# Mutating a minibinder against a bacterial four helix bundle protein

Target, a bacterial four helix bundle protein: MTSQIRRACVSIPANIAEGCGRDGNAELSRFLQIALGSATELEYHVLLARDLDMLTAKDHDWLNSQIDEITKMLISLIQKIRQS

Starting binder: MKKKKSDKELIKFLKEVIELIKEMVFIIIAQFLSPKEIDEFIEDVLKTKGDKDSEESKKRMKKLFSSFANLKVKPSKELQKKAKKLKKKAKKQ

Computed backbone of the complex, before any changes:
């Protein structure tokens, strides 16, 4: 469970970095969408970890709030790239 | 005997990764937003109306965006290297 949380969480910045290393806004947008998928995966693992008593409610609520914030940031960024 | 606590190392690790994510996104999105759009973006993301902690976070984000508004940069190679290093660390665990 914790390794799944760690992997999903680090995939977010790894995919952002991969997009930044490529040429053009289309590739950046593509890897940002992959990063968004990793954020959704992380949200699922965090919820499951709370239900299995592997995370306290306080830590789950903090993580879920952070994931929601990141998700909104990524969605807004992807939308702006597509409009530019 | 470990009872009723989250893995402290896991939480510390996640805090580091989350801060890196936010830094990378702010650097990138500053290249695509006008000053007015930056204000809207911050408000939409942080839900800063009426929340004390959100208001402080809003002020910090606005300061960071102002610092990046005049720059045309990708996230630094140092940030990109950190992201790849953290990914490898997570895969080994």
């Amino acid at each position: 469970m914790t390794s799944q949380i760690r992997r999903a969480c680090v995939s977010i910045p790894a995919n952002i970095a991969e997009g930044c290393g490529r040429d053009g806004n289309a590739e950046l947008s593509r890897f940002l969408q992959i990063a968004l998928g990793s954020a959704t995966e992380l949200e699922y693992h965090v919820l499951l970890a709370r239900d299995l008593d592997m995370l306290t409610a306080k830590d789950h609520d903090w993580l879920n709030s952070q994931i929601d914030e990141i998700t909104k940031m990524l969605i807004s960024l992807i939308q702006k790239i597509r409009q530019s | 005997m470990k009872k009723k606590k989250s893995d402290k190392e896991l939480i510390k690790f996640l805090k580091e990764v989350i801060e890196l994510i936010k830094e990378m996104v702010f650097i990138i999105i500053a290249q695509f937003l006008s000053p007015k759009e930056i204000d809207e973006f911050i408000e939409d993301v942080l839900k800063t109306k009426g929340d004390k902690d959100s208001e402080e976070s809003k002020k910090r984000m606005k300061k960071l965006f102002s610092s990046f508004a005049n720059l045309k940069v990708k996230p630094s190679k140092e940030l990109q290297k950190k992201a790849k290093k953290l990914k490898k660390k997570a895969k080994k665990q």

All structures and binding changes described here were predicted by computation, and none was observed in an experiment.

## Helix 1 and its surroundings

Once L to G at position 14 and L to R at position 46 were introduced, the binder was predicted to bind far more weakly than the starting design, which remained the baseline. No reliable complex could be modelled. Binder L14 had nestled against target I5, C9 and L63, while L46 only grazed target E69. Glycine removes a hydrophobic anchor and destabilizes helices, a plausible cause, although the arginine may have contributed.

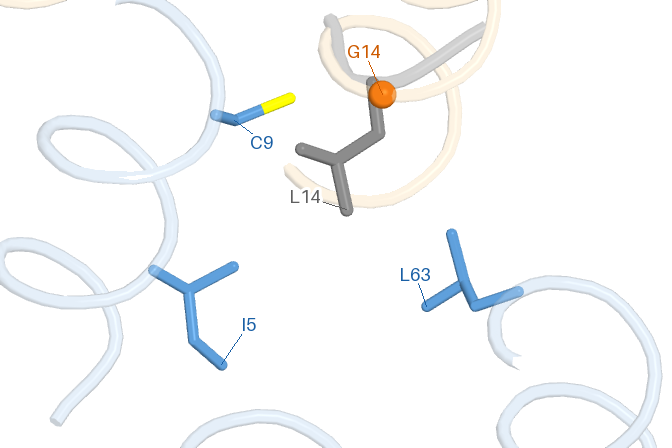
L to G at binder position 14 beside target I5, C9 and L63, with the old side chain gray, the new one orange and target residues blue. In every panel, a dashed line is a polar contact in that particular model; the description keeps to bonds found in a majority of the models.

The mutant with I to L at position 29 and A to V at position 90 was predicted to match the baseline. Binder L29 kept the contact with target L77, and V90, in helix 4, added target R7 to R6 and V10. Like every mutant that merely tied, it was not carried forward.

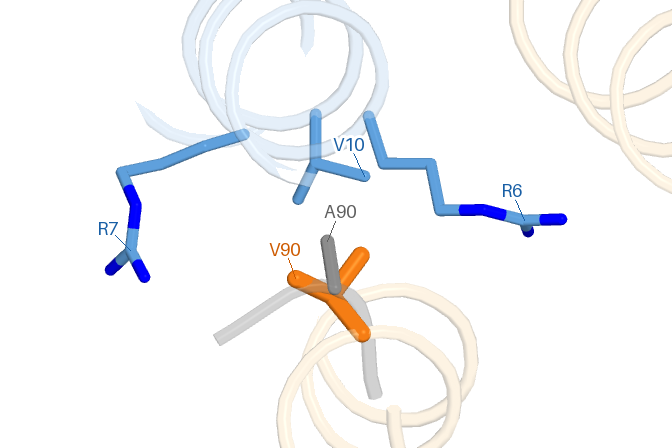
A to V at position 90, with target R6, R7 and V10.

Under I to D at position 21 and V to W at position 25, the predicted interface became far weaker, with no trustworthy bound structure. Binder I21 had sat among target I12, P13 and I70, and V25 against target M73. Burying a charge is costly and tryptophan may not fit, so either mutation could have been responsible.

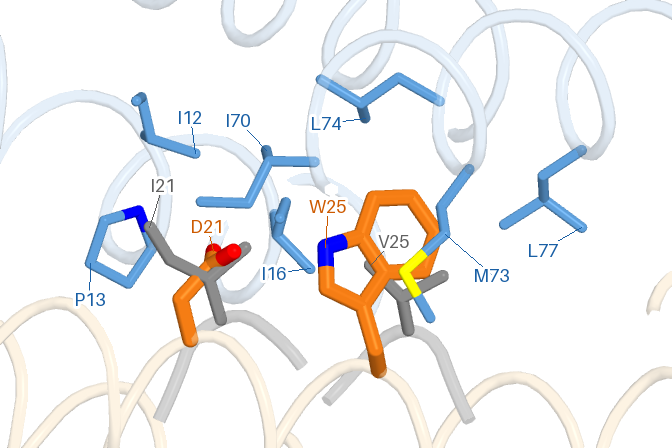
I to D at position 21 and V to W at position 25, with target I12, P13, I70 and M73.

With I to L at position 18 and K to Y at position 47, the modelled binder was neither tighter nor weaker. Binder L18 met target W62, Q66 and I70 just as isoleucine had, suggesting that either shape suited this patch. Position 47, in helix 2, made no lasting target contact before or after.

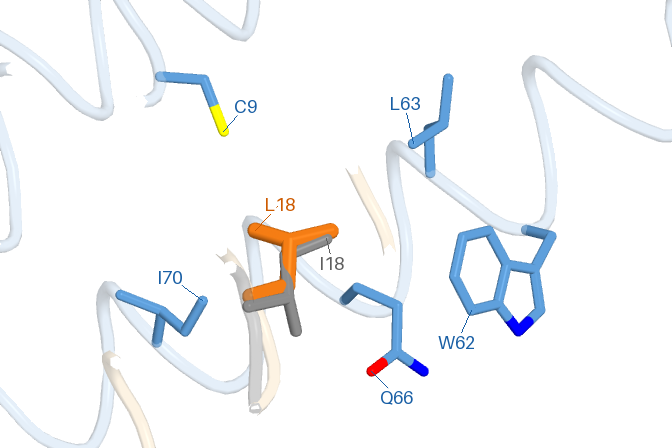
I to L at position 18, with target W62, Q66 and I70.

Against the baseline, K to S at position 74 gave equivalent predicted binding. This binder loop lysine had only brushed target C20 and R22, and serine made no steady contact. A few peripheral contacts elsewhere lapsed without evident cost.

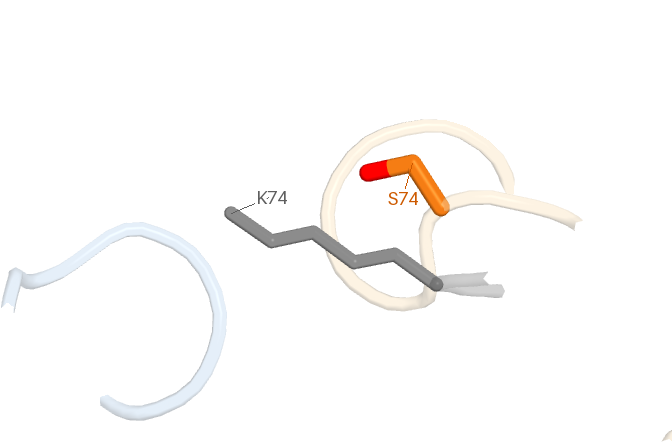
K to S at position 74, with the old binder laid onto the new pose and no target residue near enough to draw.

Under K to R at position 15 and M to L at position 24, the computed interface became neither stronger nor weaker. Binder R15 lay against target W62, as lysine had. The shorter L24 kept target P13 and I16 but lost A17, apparently preserving enough hydrophobic cover.

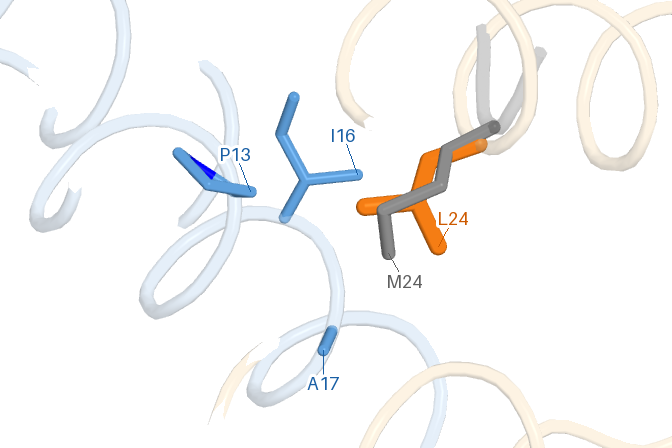
M to L at position 24, with target P13, I16 and A17.

Once Q to Y at position 80 was introduced, predicted affinity stayed about the same. Both side chains rested on target A17, so the ring found no new partner from binder helix 4.

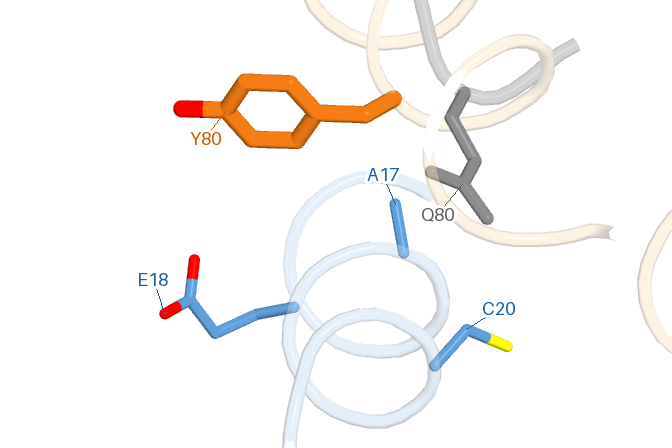
Q to Y at position 80, with target A17, E18 and C20.

The mutant carrying K to Q at position 5 and V to M at position 25 was predicted to equal the baseline. Binder position 5 still only skimmed target T56. M25 reached beyond target M73 to I16, L74 and L77, while binder K22 lost M73. A wider hydrophobic footprint did not translate into a gain.

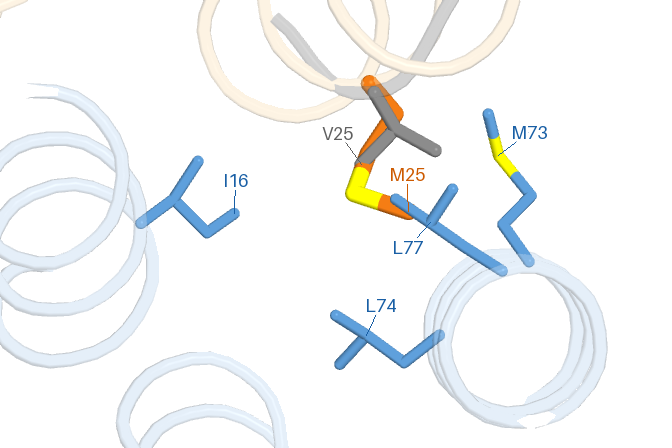
V to M at position 25, with target I16, M73, L74 and L77.

Under I to E at position 11, the interface was predicted to weaken, and the mutant was dropped. Binder I11 had leaned on target D59. Glutamate replaced that contact with a negative charge near the aspartate, and binder S6 lost its hydrogen bonds to target T56 and D59. Repulsion is a likely explanation.

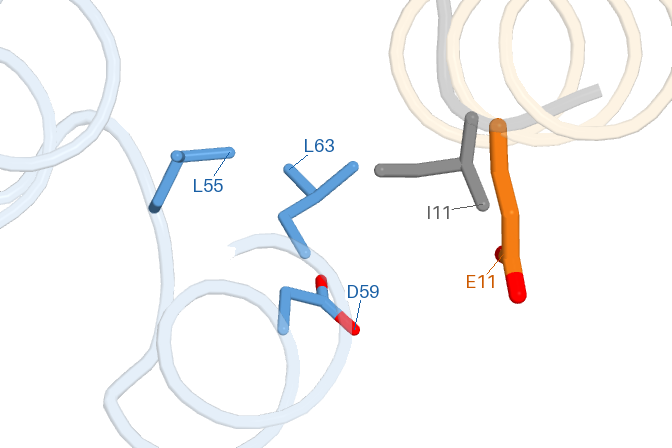
I to E at position 11, with target L55, D59 and L63.

## Helix 2, its loop and the ends of helix 1

Once E to Q at position 37 and K to F at position 49 were introduced, the binder was predicted to bind more tightly, and this mutant became the baseline. Binder position 37 traded a salt bridge with target K80 for a hydrogen bond to target S84, while binder E40 took over K80. In the loop, K49 had lacked a steady partner, but F49 lay against target K72. Binder F41 also gained target L77, which binder I29 largely gave up. A ring plausibly suits the hydrocarbon stem of K72 better than another positive charge does, but neither mutation was tested alone.

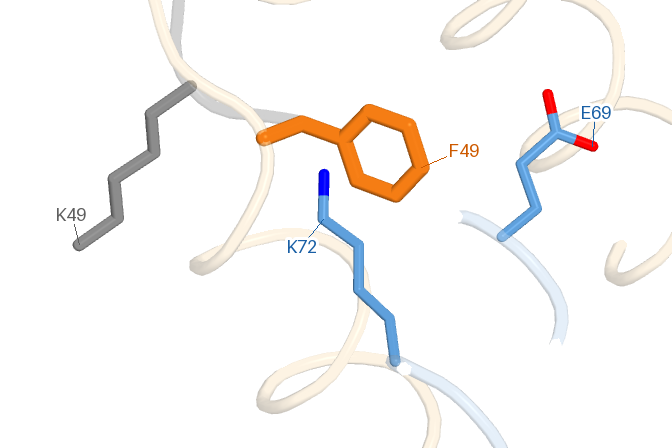
K to F at position 49, with target E69 and K72 and the old binder laid onto the new pose.

Relative to this baseline, D to E at position 7 with F to Y at position 32 left predicted binding level. Binder E7 reached target L55 and hydrogen bonded to T56, but also approached the like charge of D59. Binder K3 paired with D59, while S6 lost its hydrogen bonds, so gains and losses may have cancelled. Binder Y32 kept phenylalanine's contacts with target L28 and I81.

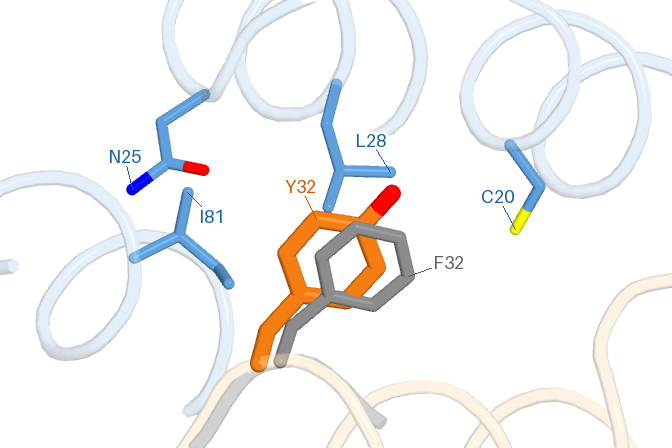
F to Y at position 32, with target C20, N25, L28 and I81.

Under L to V at position 14, the modelled interface held its strength. Binder V14 lost target I5 but kept C9 and L63, and binder I11 now also reached L63. A smaller hydrophobic residue seemed sufficient here.

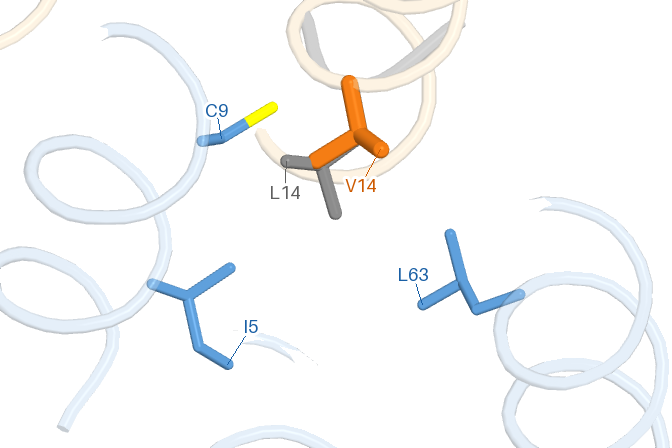
L to V at position 14, with target I5, C9 and L63.

With T replacing I at position 29, the binder was predicted to be weaker, and the baseline stood. Both residues only grazed target L77, so direct contact explained little. Elsewhere some contacts formed, but binder E40 lost its salt bridge to target K80, and binder V45 and T48 lost interactions with target K72. Since leucine had been tolerated, hydrophobic bulk here may help position helix 2.

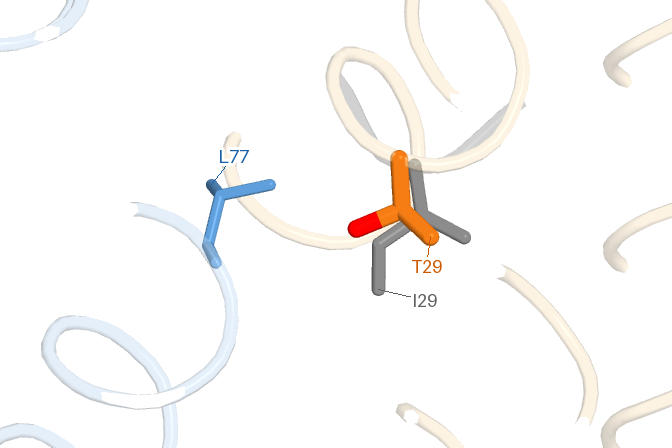
I to T at position 29, with target L77.

The mutant with G to T at position 50 was predicted to outperform the baseline and replaced it. Neither residue made steady contact with the target, so contacts did not explain the gain. Threonine may have stiffened the binder loop next to F49.

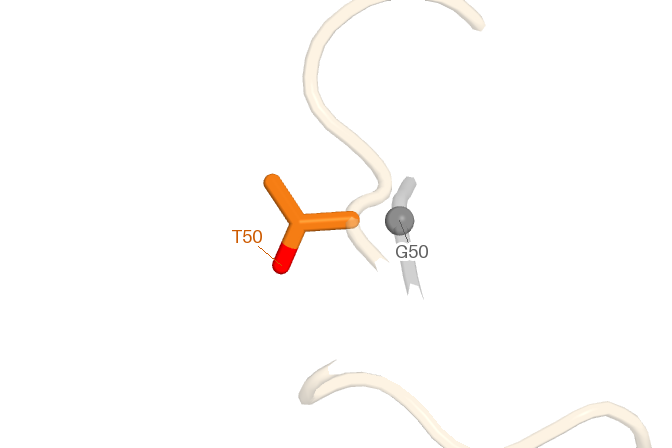
G to T at position 50, with no target residue near enough to draw.

## Side chains around target E69, I70 and K72

Under I to F at position 21 and D to G at position 53, the computed interface became weaker, and neither mutation was kept. Binder F21 retained target I12 and I70 and added I16, M73 and L74, but lost P13. G53 gave up a salt bridge to target K72, along with an unfavorable approach to target D68. Either the ring's bulk or the loop's lost charge and added flexibility could have outweighed the new contacts.

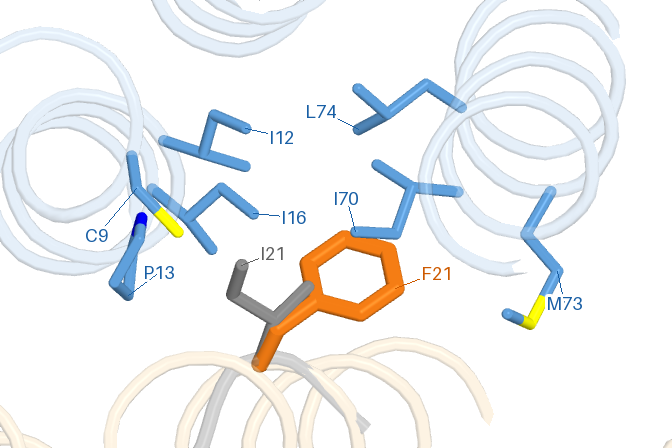
I to F at position 21, with target I12, P13, I16, I70, M73 and L74.

Once K to W at position 22 and R to L at position 60 were introduced, predicted binding fell sharply and the mutant was discarded. Binder W22 kept the hydrogen bond to target Q66 and added contacts with E69, I70 and M73. In helix 3, however, L60 lost arginine's hydrogen bond to target S65 and salt bridge to E69. Binder V45, T48 and F49 also lost their packing against target K72. Removing both positive charges near E69 probably hurt.

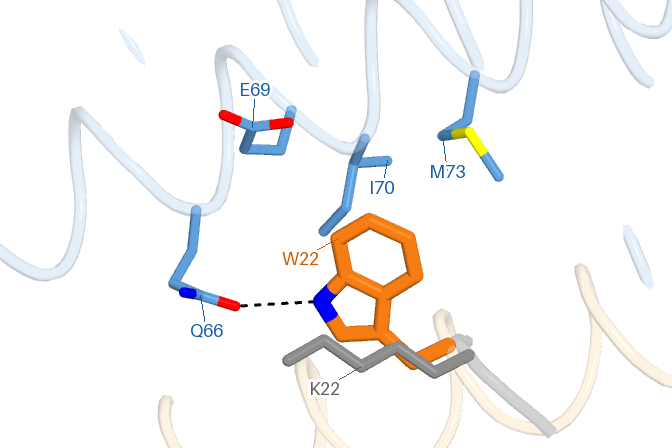
K to W at position 22, with target Q66, E69, I70 and M73.

Compared with the same baseline, K to F at position 22 alone was predicted to be worse, and was also rejected. Binder F22 touched target E69, I70 and M73 but could not hydrogen bond to Q66, and binder R60 lost its bond to target S65. Because tryptophan had kept the Q66 bond, the shared problem was more plausibly a bulky neutral ring replacing a flexible cation near E69.

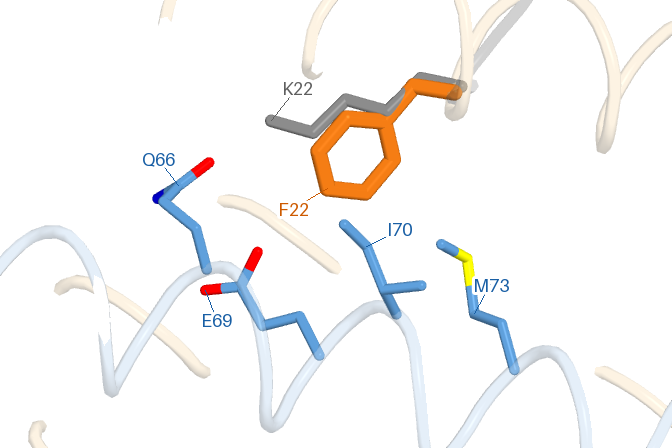
K to F at position 22, with target Q66, E69, I70 and M73.

Under D to E at position 44 and T to Y at position 48, the predicted interface became far weaker, leaving the baseline in place. Binder D44 had formed a salt bridge with target K80, whereas E44 only skirted S76, Q79 and K80. Binder Y48 still touched target K72, but the backbone hydrogen bond to it vanished. Longer side chains may have upset the fit of helix 2, though their separate effects were unknown.

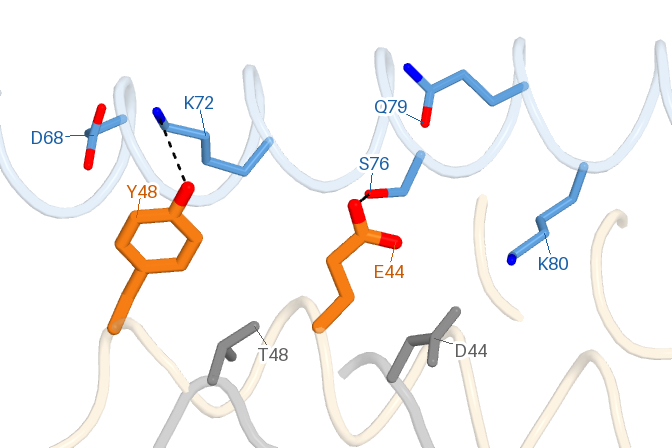
T to Y at position 48 and D to E at position 44, with target K72, S76, Q79 and K80 and the old binder laid onto the new pose.

## Helix 4

With A to S at position 83, the binder was predicted to be neither tighter nor weaker, so the baseline was retained. Binder S83 exchanged contact with target P13 for a hydrogen bond to the backbone of target A14, apparently an even trade.

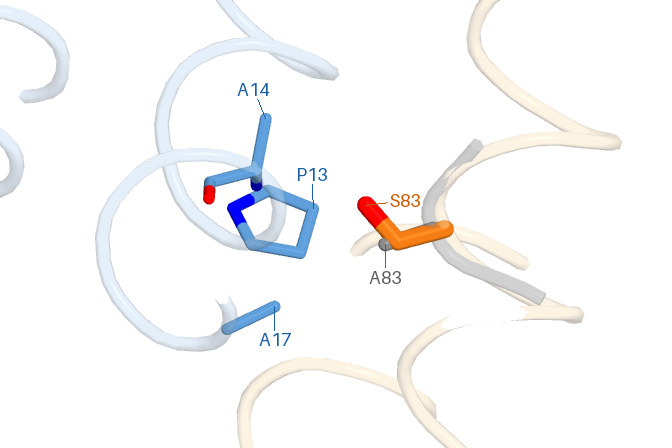
A to S at position 83, with target P13, A14 and A17.

## What the target wants from a binder

The best design carried E to Q at position 37, K to F at position 49 and G to T at position 50. It was predicted to bind far better than the starting design, through a confidently modelled interface.

Final binder: MKKKKSDKELIKFLKEVIELIKEMVFIIIAQFLSPKQIDEFIEDVLKTFTDKDSEESKKRMKKLFSSFANLKVKPSKELQKKAKKLKKKAKKQ

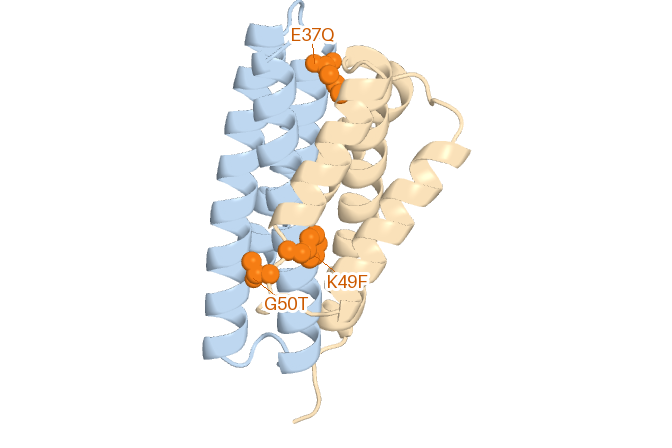
The final complex, with the target pale blue, the binder pale orange and side chains that differ from the start as orange spheres.

The predictions favored a hydrophobic face on binder helix 1, where L14, V17, I18, I21, M24, I28 and F32 covered the target from I5 and C9 across P13 and I70 to L77 and I81. Conservative swaps at binder positions 14, 18, 24, 29 and 32 were tolerated, but extra hydrophobic contact was no guarantee of improvement.

Beside that face, the favored design matched the target's charges: binder K22 and R60 near target Q66 and E69, binder E40 and D44 at target K80, and binder D53 at target K72. It also placed binder T48 and F49 against K72, with Q37 reaching target S84 and threonine rather than glycine at loop position 50.

The clearest things to avoid were glutamate at binder position 11, threonine at 29 and an aromatic ring at 22. On the less certain evidence of paired mutations, the predictions also disfavored glycine at 14 or 53, aspartate or phenylalanine at 21, tryptophan at 25, loss of R60, and longer side chains at 44 and 48.